# Reviewing a nanobody against SarZ

## The starting design

The target is SarZ, a helix-turn-helix transcriptional regulator from Desulfovibrionaceae, and the binder is a nanobody. All structures and binding outcomes here are computed, with no affinity measurements behind them.

Target sequence: MSYANKMVIELLRLGAYLQREGARVTREFGLAQQQFVVLVAVKEQGPVSQKAILSDLLYEKSNVSKSIARLSALGLIQTSRSVDDSRVVLCEVTEEGRDVVERCMVKMKALNEKWLQHIPEYELRQVVKVLGAIRPME

Starting nanobody: EVQLVESGGGLVQAGGSLRLSCAASGSILDSILQRWYRQAPGKQRELVASITGGGRTRYVDSVKGRFTISRDNAENTLYLQMNSLKPEDTAVYYCWDLRSVANGEEYWGQGTQVTVSS

Here is the predicted structure of the unmutated complex.
Amino acid sequence: MSYANKMVIELLRLGAYLQREGARVTREFGLAQQQFVVLVAVKEQGPVSQKAILSDLLYEKSNVSKSIARLSALGLIQTSRSVDDSRVVLCEVTEEGRDVVERCMVKMKALNEKWLQHIPEYELRQVVKVLGAIRPME
Amino acid sequence: EVQLVESGGGLVQAGGSLRLSCAASGSILDSILQRWYRQAPGKQRELVASITGGGRTRYVDSVKGRFTISRDNAENTLYLQMNSLKPEDTAVYYCWDLRSVANGEEYWGQGTQVTVSS
């Protein structure tokens, strides 16, 4: 089996694990895993358009739109029109949204660091570099 | 299922104080975010104050320095201390509690009337 095929098998196996464990953690904070990921993206990149969030997350467009609408209705993110282009709607985290995502992120980061604690930092950096270069086929 | 019951409303003269309470039927340690809203006659419901599970508070500008949101985890109760009350603070005050974004679990109290006479 080629290393490309071995890599895909490992990603599928670890992806299933991460989805289960991630959802367990985000549920403690009342969030679905995708809602958490969207909220993190808005916190890190805001003010940011929905289009830009979609291009980074590889999620279905409709699911990201639903998450943004829900988070906005609850006041965890807020939207505004871009001063440069009034057709563009920008998202940014509210103070309440920041608190929720930061508390969840503290636990998520602690679990990730514990889970991967025996892997040297330089290997983690190389893995991140390689995975970040992969683009989905259209 | 969570039930919220407000109390502490009433008639008070301008400059006076009231403390509103919102008793929850279950532990408020599970709350993601709690808020007080108010609705004056003929107006839309507006945010007054919020407190997060982490204790971060926020206030609308018209009440900053006069109102304080707080909670008592042992009594599962959310509070709004209202000082230096003005006639424009007259409204029905509602508590709100968010338990889950994922499941759409948000709860409202029935409201308590606050009337501030000049």

Residues are numbered sequentially along each chain, not by an antibody scheme.

In CDR3, Val101 and Ala102 form backbone hydrogen bonds with target Gly30, Leu98 and Val101 rest on target Leu74, and Glu106 pairs with target Arg70. In CDR1, Ile32 lies against target Phe29, Gly30 and Val100. Binder Arg35 and CDR2 face an acidic helix carrying target Glu95, Glu96 and Asp99.

Each mutant is made from the running best, initially this design, and compared with it.

## CDR2 and the Leu74 patch

Lysine in place of binder Gly54 is predicted to bind far worse. The glycine backbone hydrogen-bonds to target Asp99, and the mutant has no reliable pose. Although lysine could complement that acid, this turn may need glycine's small size or unusual backbone angles.

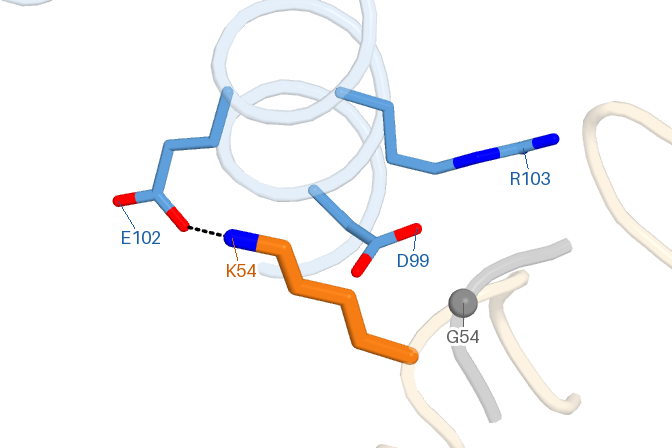
Lysine in place of Gly54 near target Asp99, Glu102 and Arg103, with the old side chain gray, the new one orange and target residues blue. Each close-up shows one of several predicted models, with close polar atoms joined by dashes; the discussion ignores those that don't recur across predictions.

Lysine in place of binder Arg58, together with glycine in place of binder Arg99, is predicted to destabilize the complex greatly. Arg58 forms a salt bridge with target Glu96, while Arg99 only grazes target Gly30. The mutant cannot be placed with confidence, and either change could be responsible.

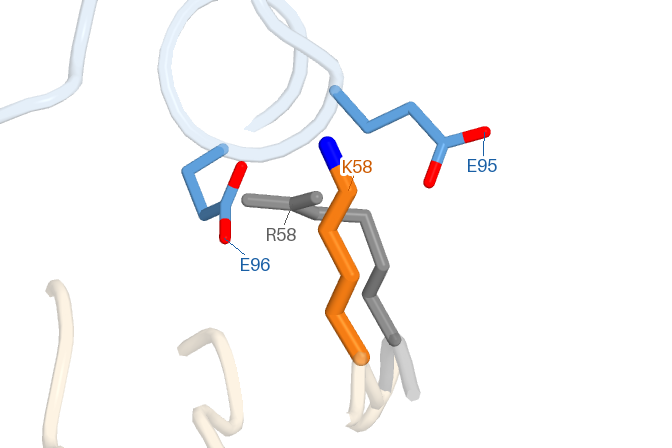
Lysine in place of Arg58, with target Glu95 and Glu96.

Glycine in place of binder Leu98 is far inferior by the score. The leucine packs against target Leu74, and without it no convincing pose emerges. Removing the side chain probably uncovers a hydrophobic surface and may also loosen CDR3.

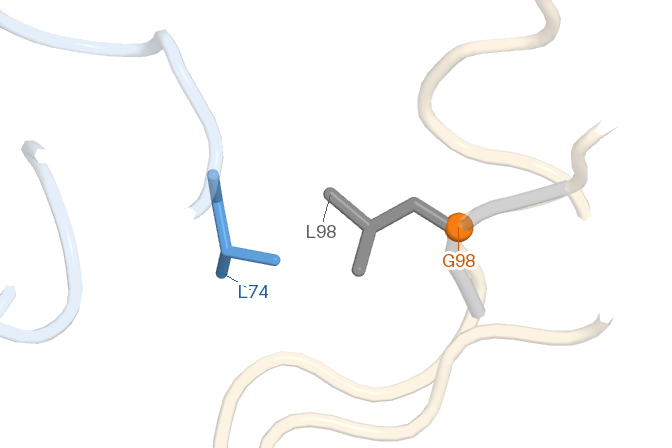
Glycine in place of Leu98, laid onto the earlier design's pose beside target Leu74.

Tyrosine in place of binder Thr52 is predicted to be severely damaging. Threonine fits against target Glu96 and Asp99 and hydrogen-bonds to the latter, whereas the mutant's position is uncertain. Tyrosine also has a hydroxyl, but its ring probably crowds the site and holds that group too far out.

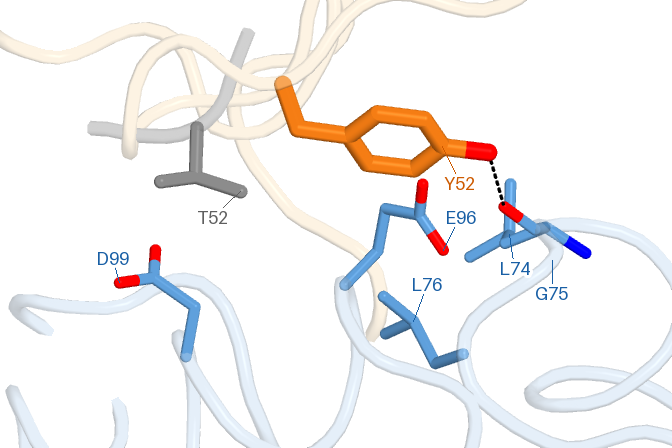
Tyrosine in place of Thr52, with target Leu74, Gly75, Leu76, Glu96 and Asp99.

## CDR3 and CDR1 around Gly30 and Arg70

Aspartates in place of binder Ser100 and Glu105 are predicted to be tolerated, scoring about the same, so the running best stands. Position 100 skims target Gly30 before and after, now brushing Leu31 too, while position 105 loses its faint touch on target Arg70. Elsewhere, binder Arg56 gains a salt bridge to target Asp99 as binder Gly54 loses its bond there. These and other shifts appear to cancel.

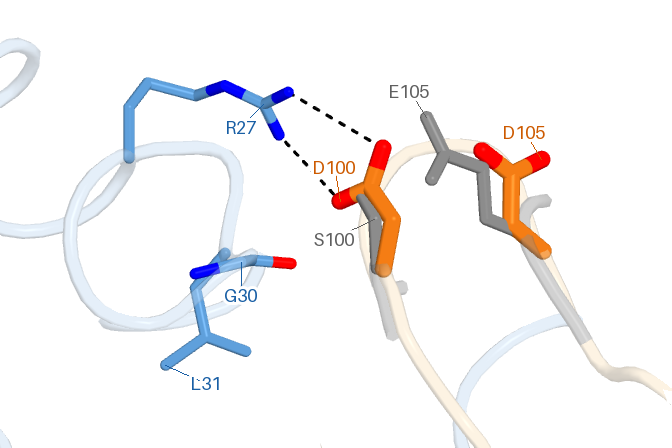
Aspartates in place of Ser100 and Glu105, with target Arg27, Gly30 and Leu31.

Proline in place of binder Asp30 is predicted to bind better and joins the running best. The aspartate has no lasting target contact, and the proline merely brushes target Glu28, so contacts explain little. Proline may stiffen CDR1, and it removes a negative charge near that glutamate.

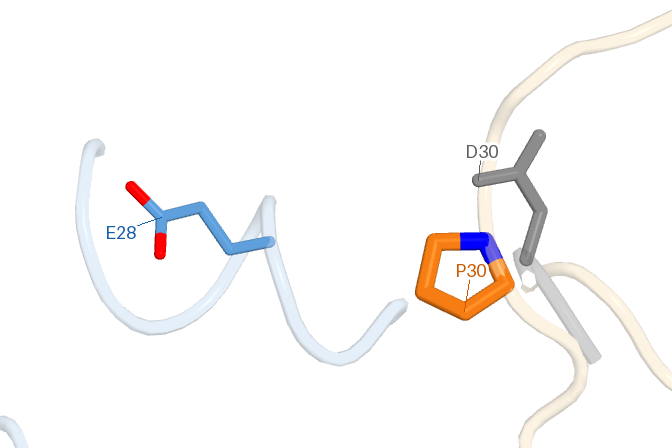
Proline in place of Asp30, beside target Glu28.

With lysine in place of binder Gly54 and isoleucine in place of binder Val101, the design is predicted to bind much worse. Gly54 bonds to target Asp99, and Val101 sits among target Leu31, Gln35 and Leu74. The mutant lacks a dependable pose. Since Lys54 alone already brings a large predicted loss, the isoleucine cannot be judged.

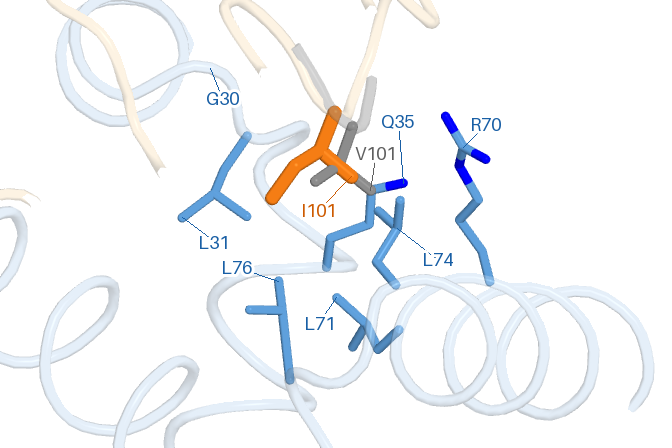
Isoleucine in place of Val101, with target Gly30, Leu31, Gln35, Arg70, Leu71, Leu74 and Leu76.

Asparagine in place of binder Gly104 is predicted to stabilize the complex, and it is kept alongside Pro30. Where glycine hardly reaches target Arg70, asparagine hydrogen-bonds to it. The amide oxygen is a natural acceptor for arginine, which plausibly explains the gain.

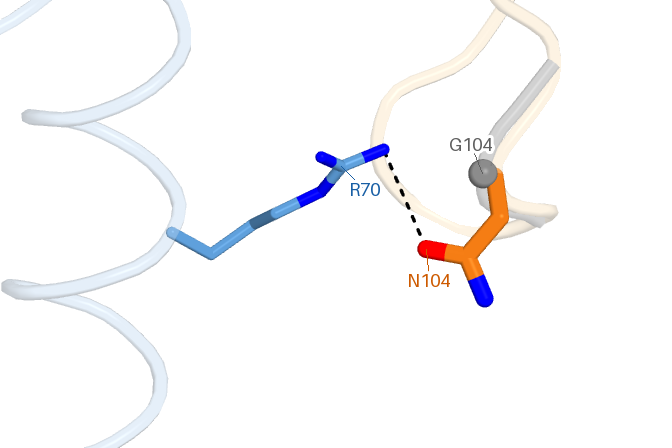
Asparagine in place of Gly104, beside target Arg70.

Glutamine in place of binder Val101 is predicted to destabilize the complex severely. Valine packs against target Leu31, Gln35 and Leu74 while its backbone bonds to target Gly30. No trustworthy pose remains with glutamine, whose longer, polar side chain probably suits this largely hydrophobic pocket poorly.

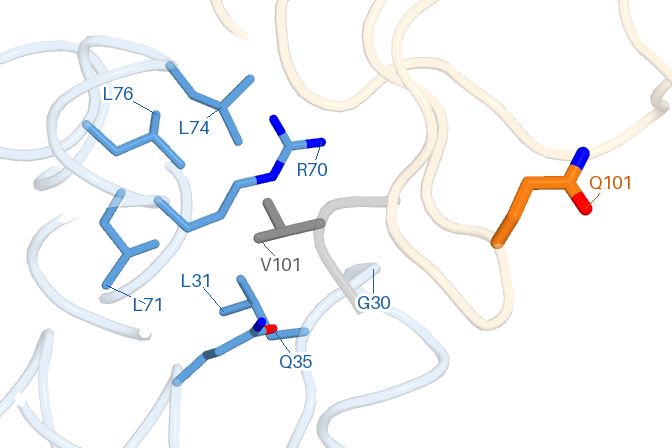
Glutamine in place of Val101, laid onto the earlier design's pose among target Gly30, Leu31, Gln35, Arg70, Leu71, Leu74 and Leu76.

## The CDR2 flank and the nonpolar contacts

Isoleucine in place of binder Thr57 is predicted to make no real difference and is not carried forward. Neither residue stays in contact with the target, so the lost hydroxyl presumably matters little.

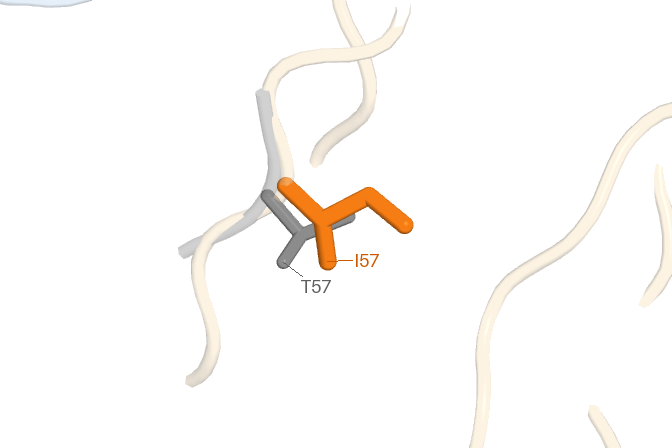
Isoleucine in place of Thr57, with no target residue near enough to draw.

Histidine in place of binder Ile32, combined with lysine in place of binder Gly53, is much inferior by the score. Ile32 covers target Phe29, Gly30 and Val100, and Gly53 lies just within reach of target Asp99 and Arg103. The mutant's docking is unresolved. A polar ring could spoil the packing, or lysine could strain the CDR2 turn, but the effects cannot be separated.

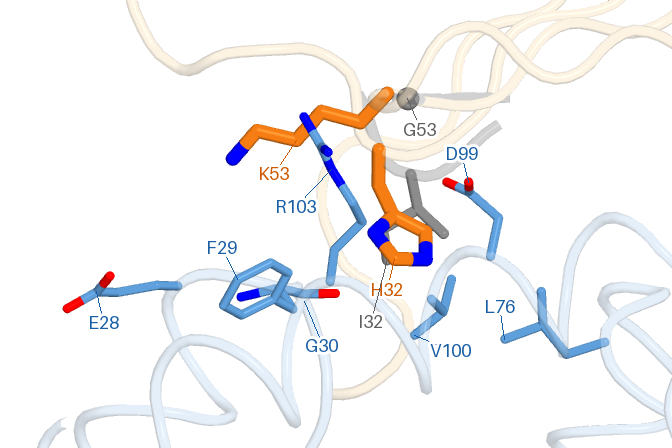
Histidine in place of Ile32 and lysine in place of Gly53, with target Glu28, Phe29, Gly30, Leu76, Asp99, Val100 and Arg103.

Isoleucine in place of binder Leu98 and valine in place of binder Ala102 are together predicted to be highly damaging. Leu98 leans on target Leu74. Ala102 fits against target Leu31 and Ala32, with its backbone bonded to target Gly30 and Gln35. The pair leaves no credible pose. Both new residues branch next to the backbone and might disturb a close fit, though neither is tested alone.

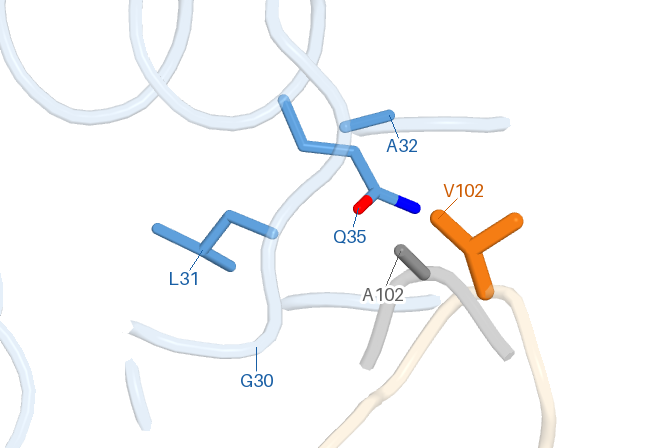
Valine in place of Ala102, with target Gly30, Leu31, Ala32 and Gln35.

## Around Glu96 and the stem of CDR3

Arginine in place of binder Ser50 is predicted to bind about equally well, leaving the running best unchanged. In that design the serine only just meets target Glu96, while arginine packs against it and forms salt bridges with both it and Glu95. However, binder Arg58 shifts from target Glu96 to Glu95. The arginines may be competing for the same acids, leaving little net gain.

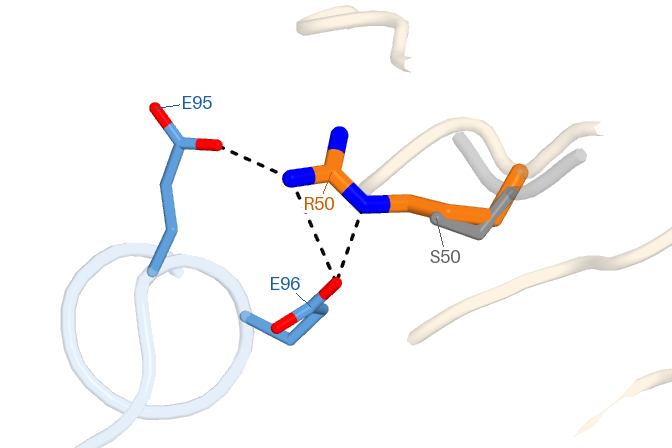
Arginine in place of Ser50, with target Glu95 and Glu96.

Isoleucine in place of binder Leu29, with serine in place of binder Leu33, is superior by the score, and both enter the running best. Position 29 stays marginal, near target Glu28. Leu33 simply packs against target Glu96, whereas serine also hydrogen-bonds to it, a likely better match for a carboxylate.

The surroundings shift too. Binder Ile32 trades target Phe29 for Leu76, Arg35 regains a salt bridge to target Glu96, and the Gly53 backbone bonds to target Asp99. Binder Arg58 and Glu106 lose their bridges to target Glu96 and Arg70, respectively. The serine is a plausible cause of the gain, but no mutant isolates it.

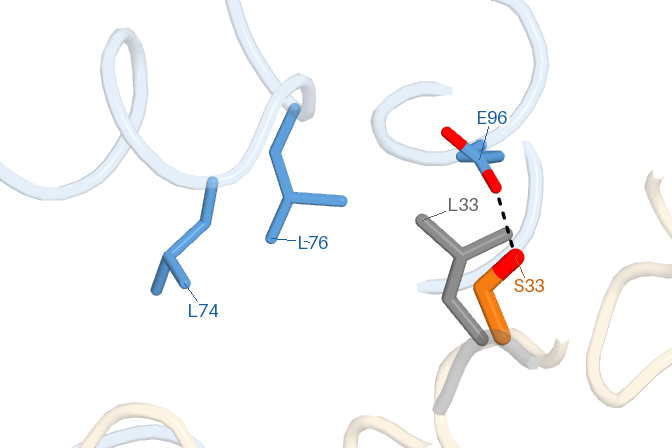
Serine in place of Leu33, with target Leu74, Leu76 and Glu96.

Glutamate in place of binder Arg99 is predicted to bind far worse. The arginine scarcely touches target Gly30, yet the mutant has no settled pose, so direct contacts do not explain the loss. Arg99 may support the shape of CDR3 or the charge balance against an acidic site. Either would also fit the earlier paired mutant carrying glycine here.

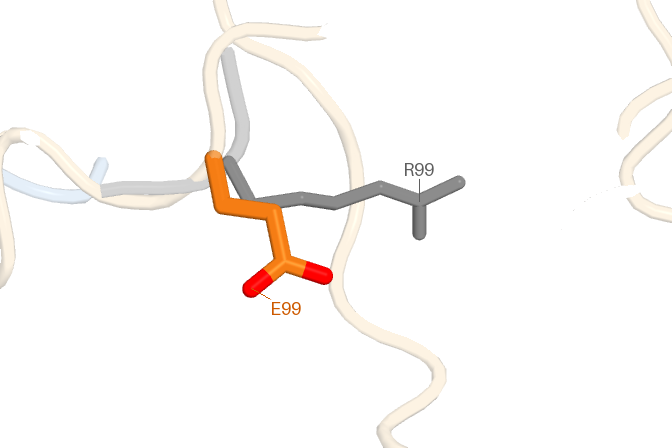
Glutamate in place of Arg99, laid onto the earlier design's pose, with no target residue near enough to draw.

## The resulting complex

The best design overall carries Ile29, Pro30, Ser33 and Asn104. It is predicted to bind far better than the start, although its modelled interface is only moderately certain.

Final nanobody: EVQLVESGGGLVQAGGSLRLSCAASGSIIPSISQRWYRQAPGKQRELVASITGGGRTRYVDSVKGRFTISRDNAENTLYLQMNSLKPEDTAVYYCWDLRSVANNEEYWGQGTQVTVSS

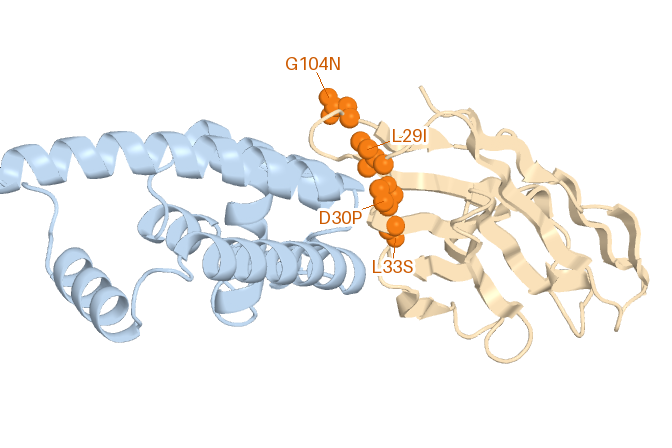
The whole final complex, with the target pale blue, the binder pale orange and side chains that differ from the start as orange spheres.

## What the target wants

The predictions favor compact nonpolar side chains over target Leu31, Leu74, Leu76 and Val100. Binder Leu98 and Val101 have the most direct support, with Ile32 and Ala102 alongside. The backbone at binder positions 101 and 102 should stay paired with target Gly30.

Along the acidic helix, they favor short hydrogen-bond donors: binder Ser33 for target Glu96, and Thr52 and the Gly53–Gly54 backbone for target Asp99. Binder Arg35, Arg56 and Arg58 supply countercharge, and another arginine at position 50 brings no predicted benefit. At the rim, binder Asn104 suits target Arg70, and proline is preferred to aspartate at binder position 30.

The changes to avoid are a bulky ring at binder position 52, lysine at 54, glycine at 98 and a long polar side chain at 101. Binder Arg99 is also best retained, despite its minimal contact with the target.